Q: The target is a tetratricopeptide repeat protein from Acaryochloridaceae.

Target sequence: MTEKAILDLLYQQGLELTQAGHYQEALERFRQLTSLNQDDSSGWNGQGTTLAALGNLEEALTAFDHVIRLSPTDRCAWNNRGCVLRGLKRYQEAIQSFDRAIELSPGYEAALENRQDVVDQMK

Starting minibinder: MSDRELLDRLVAAMLRAKAKLKKHPGSPKIRKAYDEVSELLIKYAMAFHAGKVPEEYKRRATSLISIIKGL

Predicted starting complex, target first:
């Protein structure tokens, strides 16, 4: 109970700071969250999205890999990984990540569009 | 009171302040209390996890718990 309440507070503050555009502060909250519980996939997801917004794409990739390790069937985490890899210009790996998201959810429009965008960039 | 028992009470105080704020969303007094206990709870929890809670945090926790009980 106490641990969950603390983790929920950190997560909620991270979301509020993100919505306010205070990305460095949001990142601190999500890092505090995962330092208290490294198996909290929502904390790693918050780190990944915040790091990507800050342009720290290699760190964002690491954070989304933690989400996938904890939740390998999370289609959104696979799509997010693909977007970060696209930003890193690691296009074949991005396509592989989008393909995993599409395999998990064949009607996943965001992943389908993102995959096509990468294919177009490679041409 | 052990550092863990005070941590548990600080969590309870934060949850009480949160519930009060939901019922009275325009109250500056309740908002301030919620913000202060939330900030302290994070600092306290990080210090507790690191193995040593500063005495200042314990004094602030006792004070905020009392204030929030009176809301």
């Amino acid at each position: 109970m106490t641990e969950k309440a603390i983790l929920d507070l950190l997560y909620q503050q991270g979301l509020e700071l993100t919505q306010a555009g205070h990305y460095q502060e949001a990142l601190e909250r999500f890092r505090q969250l995962t330092s208290l519980n490294q198996d909290d996939s929502s904390g790693w997801n918050g780190q990944g999205t915040t790091l990507a917004a800050l342009g720290n794409l290699e760190e964002a990739l690491t954070a989304f890999d933690h989400v996938i390790r904890l939740s390998p069937t999370d289609r959104c985490a696979w799509n997010n990984r693909g977007c970060v890899l696209r930003g890193l210009k690691r296009y074949q790996e991005a396509i592989q990540s989008f393909d995993r998201a599409i395999e998990l959810s064949p009607g996943y429009e965001a992943a389908l569009e993102n995959r096509q965008d990468v294919v177009d960039q490679m041409k | 009171m052990s550092d863990r028992e005070l941590l548990d009470r600080l969590v309870a105080a934060m949850l009480r302040a949160k519930a009060k704020l939901k019922k009275h969303p325009g109250s500056p007094k309740i908002r301030k209390a919620y913000d202060e206990v939330s900030e302290l709870l994070i600092k306290y929890a990080m210090a507790f996890h690191a193995g040593k809670v500063p005495e200042e945090y314990k004094r602030r926790a006792t004070s905020l718990i009392s204030i929030i009980k009176g809301l």

A: Every structure and effect described here comes from a prediction model, and no binding has been measured.

Q: The binder's A45, in helix 2, rests against the target's I6. Does A45->M make this a better binder?

A: No, it is predicted to be about the same, so the parent sequence stays. The mutant cannot be placed on the target with confidence, which leaves the methionine's contacts unknown.

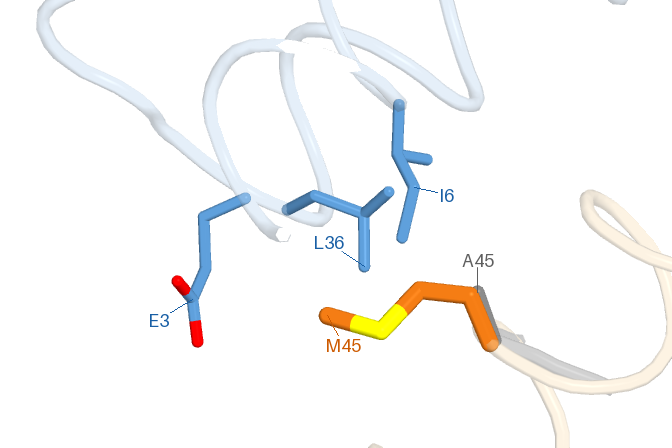
A45->M near target E3, I6 and L36, with the old side chain gray, the new one orange and target residues blue. Here and below, any dashes link polar atoms that lie close in one sampled model; the text follows the consensus of the predictions, so the two can differ.

Q: The binder's A17, in helix 1, has no consistent contact with the target. Should I expect A17->V to boost binding?

A: Yes, a boost is predicted, and this mutant becomes the parent sequence. Valine makes no lasting contact either, so the interface doesn't explain the gain. It may improve the binder's internal packing.

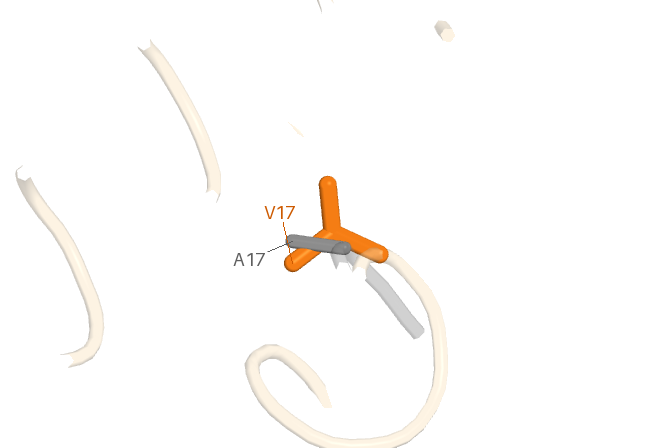
A17->V, with no target residue close enough to draw.

Q: The binder's S38, in helix 2, lies against target L9. Does S38->N leave affinity intact?

A: No, predicted affinity drops sharply, and no reliable binding mode emerges. Asparagine's larger, polar amide probably fits poorly against the leucine.

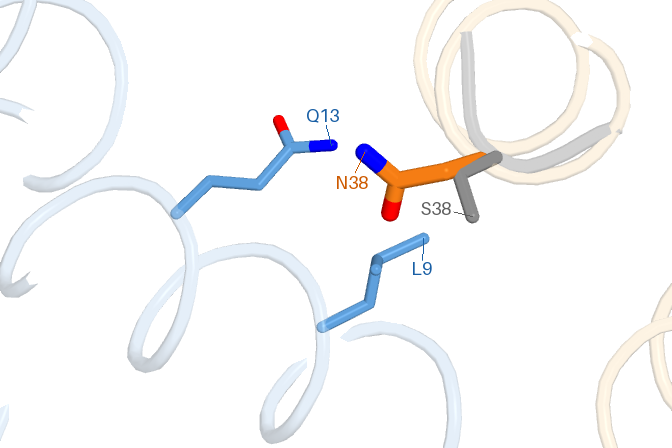
S38->N overlaid on the parent's pose, with target L9 and Q13.

Q: The binder's L7, in helix 1, touches target T2 and I6. Does L7->R make a better binder?

A: No, it's predicted to be much the same, and the leucine stays. Arginine touches the same residues, perhaps because its flexible hydrocarbon stem stands in for leucine while its charge reaches water.

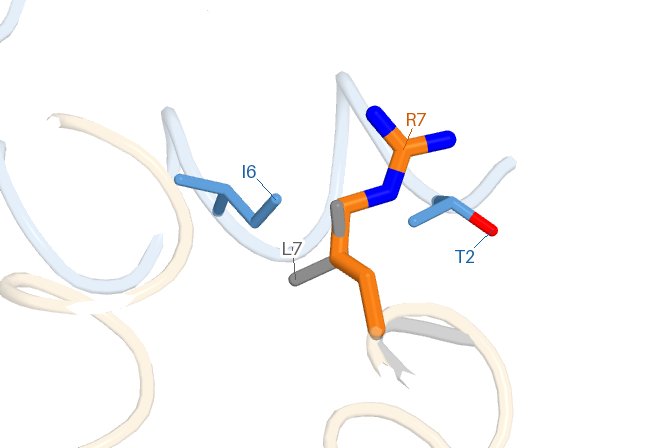
L7->R beside target T2 and I6.

Q: Should I expect a boost from K43->S, at a helix 2 position that doesn't regularly meet the target?

A: No, expect a decline. Serine doesn't engage the target either, so contacts offer no explanation. It favors helices less than lysine does, which might matter here.

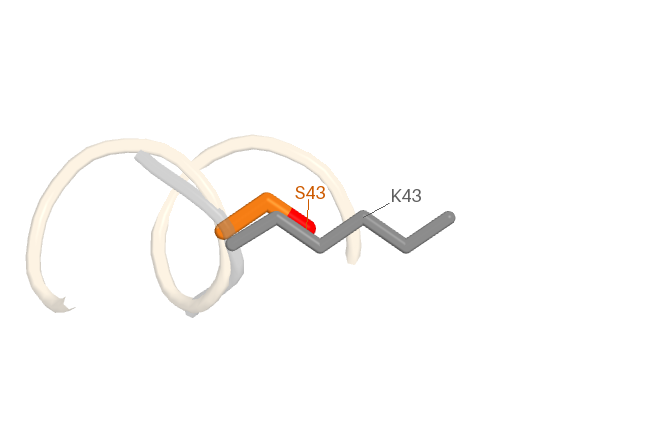
K43->S, with no target residue in drawing range.

Q: The binder's I42, in helix 2, sits against target L9 and L10. Does I42->Y leave affinity intact?

A: No, modelled affinity falls steeply, and the binder's placement becomes uncertain. A bulky ring tipped with a hydroxyl may not fit where isoleucine meets the leucines.

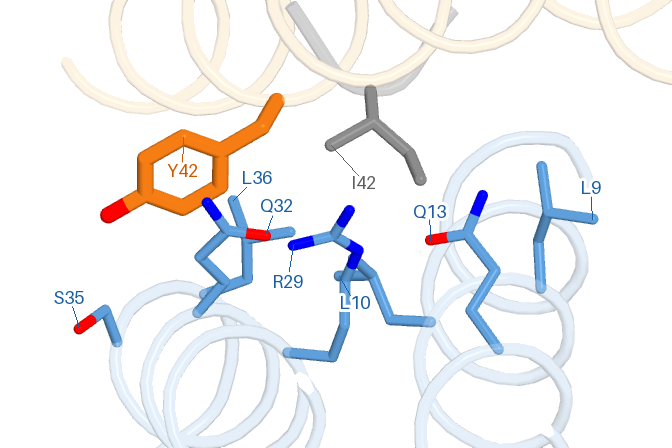
I42->Y among target L9, L10, Q13, R29, Q32, S35 and L36.

Q: In the parent sequence, M14 of helix 1 only grazes target A5 and L9. Does M14->Y make a better binder?

A: Yes, a far better one by prediction, and it becomes the parent sequence, carrying V17 along. The tyrosine settles against L9. Its broad, rigid ring probably covers that hydrophobic side chain better than flexible methionine does.

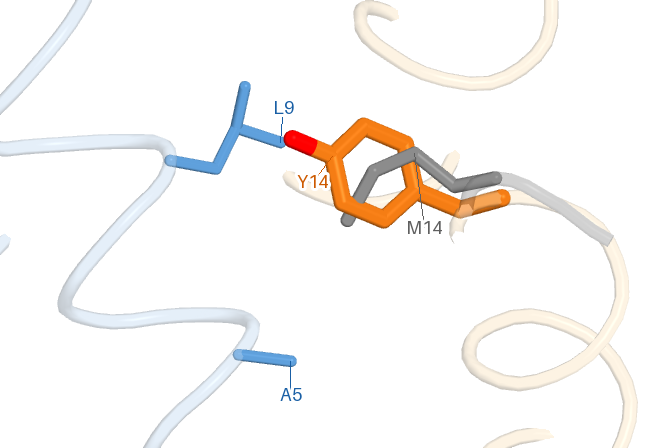
M14->Y beside target A5 and L9.

Q: Should I expect I42->V, at the binder's contact with target L9 and L10, to boost binding?

A: No, expect a large decline, with no dependable bound arrangement. Valine keeps the branching and hydrophobic character but is one carbon shorter, so it may leave a gap against the leucines.

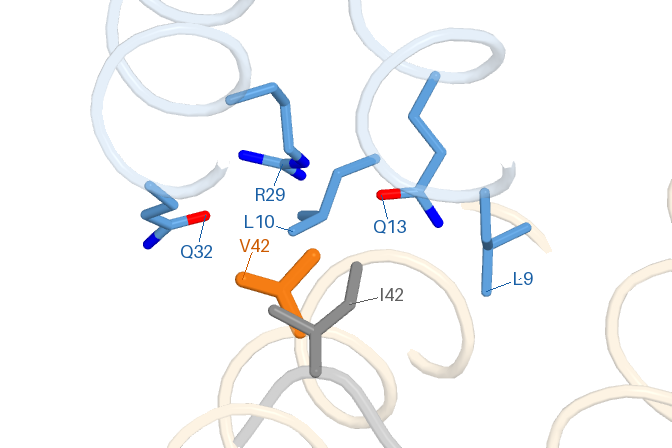
I42->V among target L9, L10, Q13, R29 and Q32.

Q: The binder's L7 still touches target T2 and I6. Does L7->Y leave affinity intact?

A: No, predicted affinity drops heavily, and the model cannot settle on a placement. Since arginine is tolerated in an earlier parent, the trouble is probably the ring's width and stiffness rather than length or polarity.

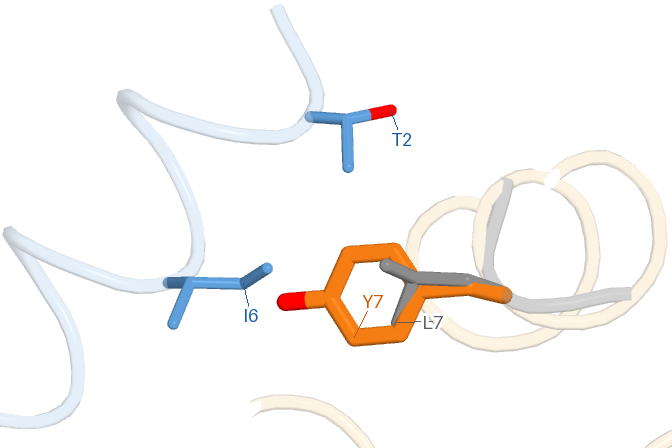
L7->Y overlaid on the parent's pose, with target T2 and I6.

Q: The binder's L64, in helix 3, forms no persistent contact with the target. Does L64->F make a better binder?

A: Yes, the prediction improves, and F64 joins V17 and Y14 in the parent sequence. Phenylalanine doesn't engage the target either, and the binder's L7 even loses touch with target I6. The contacts don't account for the gain, though firmer packing between the binder's helices might.

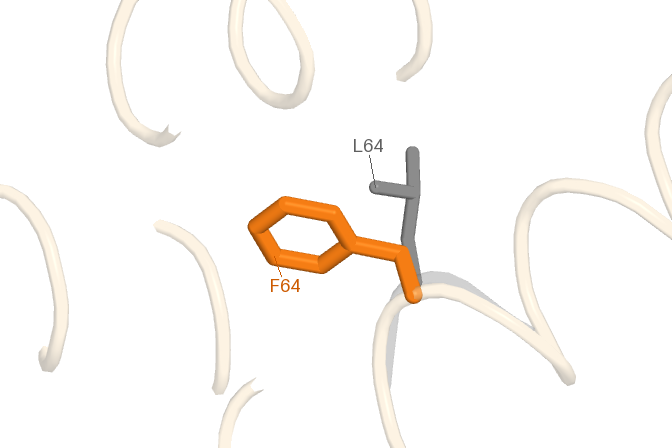
L64->F, with no target residue near enough to show.

Q: Should I expect a boost from I42->T, again where the binder meets target L9 and L10?

A: No, expect a severe decline, and the complex cannot be modelled reliably. Threonine is short like valine and brings a hydroxyl to a greasy surface. With tyrosine also faring badly, the site seems to need a close hydrophobic fit.

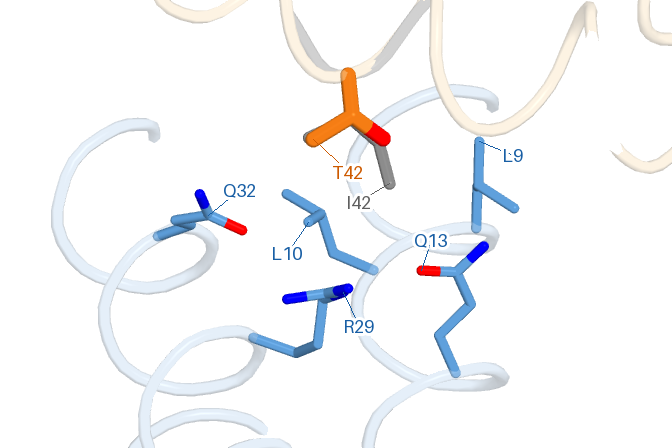
I42->T overlaid on the parent's pose, with target L9, L10, Q13, R29 and Q32.

Q: The binder's V11, in helix 1, nestles against target T2 and I6. Does V11->L leave affinity intact?

A: No, computed affinity drops a long way, with no convincing docked position. Leucine is just as hydrophobic but reaches farther, and may push the helices apart.

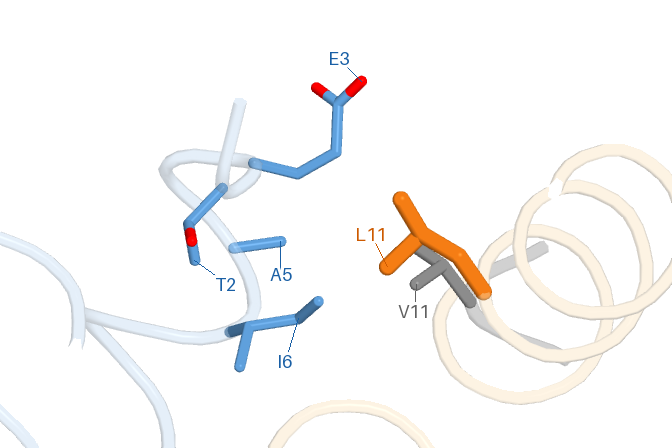
V11->L near target T2, E3, A5 and I6.

Q: The binder's Y34, in helix 2, just brushes target L9. Does Y34->G make a better binder?

A: No, a far worse one is predicted, and its position on the target is unclear. So light a contact hardly explains that. Glycine removes the whole side chain and loosens helices, so the binder's own structure may suffer.

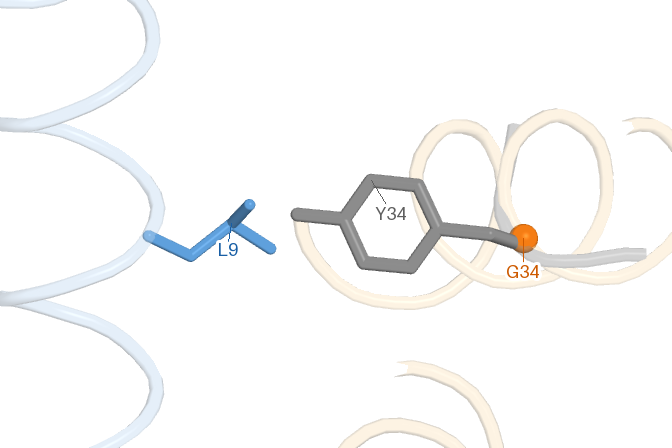
Y34->G overlaid on the parent's pose, with target L9.

Q: The binder's S38 still lies against target L9. Should I expect S38->N to boost binding now that the parent sequence has Y14 and F64?

A: No, expect a steep decline, again without a trustworthy placement. The same result in both backgrounds suggests a local problem, probably too little room for an amide beside L9.

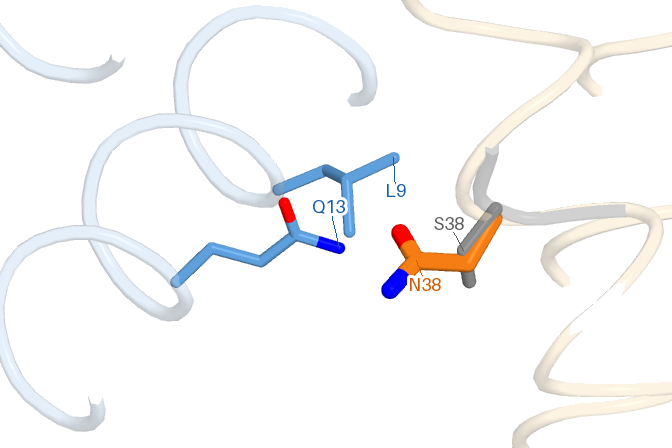
S38->N overlaid on the current parent's pose, with target L9 and Q13.

Q: Does V11->I, where the binder meets target T2 and I6, leave affinity intact?

A: No, predicted affinity drops sharply, and the bound arrangement is in doubt. Isoleucine keeps valine's branching and, like leucine, adds just one carbon. That points to size as the limit.

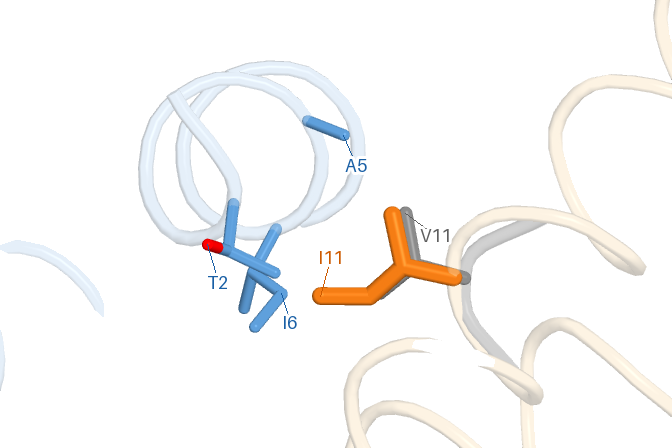
V11->I near target T2, A5 and I6.

Q: The binder's L15, in helix 1, makes glancing contact with target A5. Does L15->V make a better binder?

A: No, it is predicted to be much worse. Valine has no regular contact with the target, and the salt bridge between binder R4 and target E3 disappears. Valine suits helices less well than leucine, so it may shift helix 1 and disturb that distant pairing.

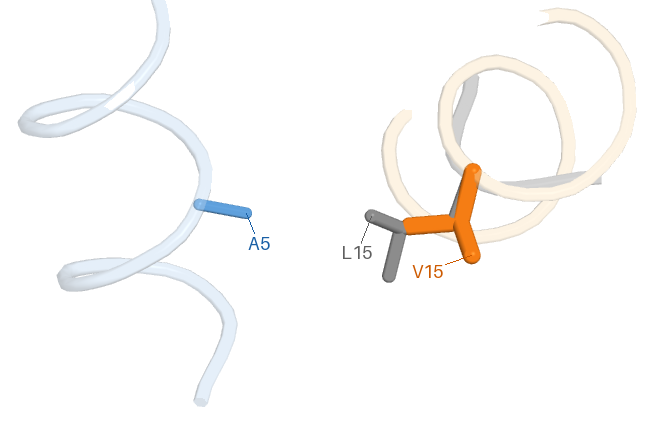
L15->V beside target A5.

Q: Which design comes out best overall?

A: The one combining A17->V, M14->Y and L64->F. It is predicted to bind far better than the starting design, and its interface is modelled with confidence.

Final sequence: MSDRELLDRLVAAYLRVKAKLKKHPGSPKIRKAYDEVSELLIKYAMAFHAGKVPEEYKRRATSFISIIKGL

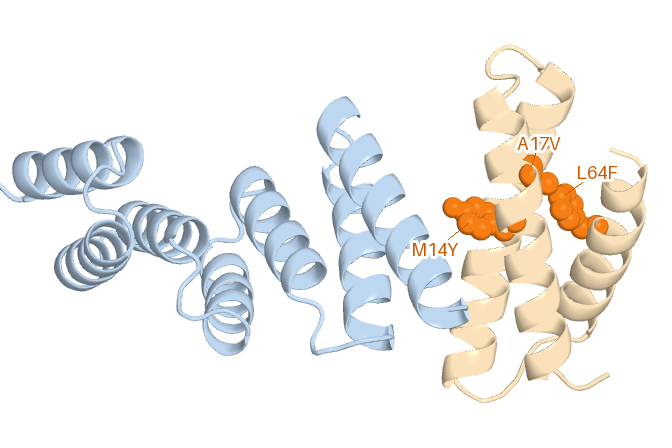
The final complex, with the target pale blue, the binder pale orange and the substituted side chains as orange spheres.

Q: What does this target want from a binder?

A: The predictions favor close-fitting cover for the target's helical hydrophobic patch of I6, L9, L10 and L36. On the binder's helix 1, that means a compact valine at 11 against T2 and I6, and a tyrosine ring at 14 against L9. Position 7, by T2, accepts leucine or arginine. On helix 2, they favor a small serine at 38 against L9 and isoleucine at 42 against L9 and L10. Binder L41 and A45 also cover I6, while M46 meets Q32 and L36.

Polar contacts complete the modelled interface, though none is probed by direct substitution. Binder R4 pairs with target E3, D8 hydrogen-bonds to T2, and H49 hydrogen-bonds to the backbone of S35 while leaning on L36. Binder positions with little or no target contact matter too, with V17, F64, L15, Y34 and K43 each favored over the alternative tried.

The predictions argue against enlarging the binder's V11, putting asparagine at 38, placing tyrosine at 7 or 42, or shortening I42. At these snug positions, even a chemically similar side chain can be a poor fit.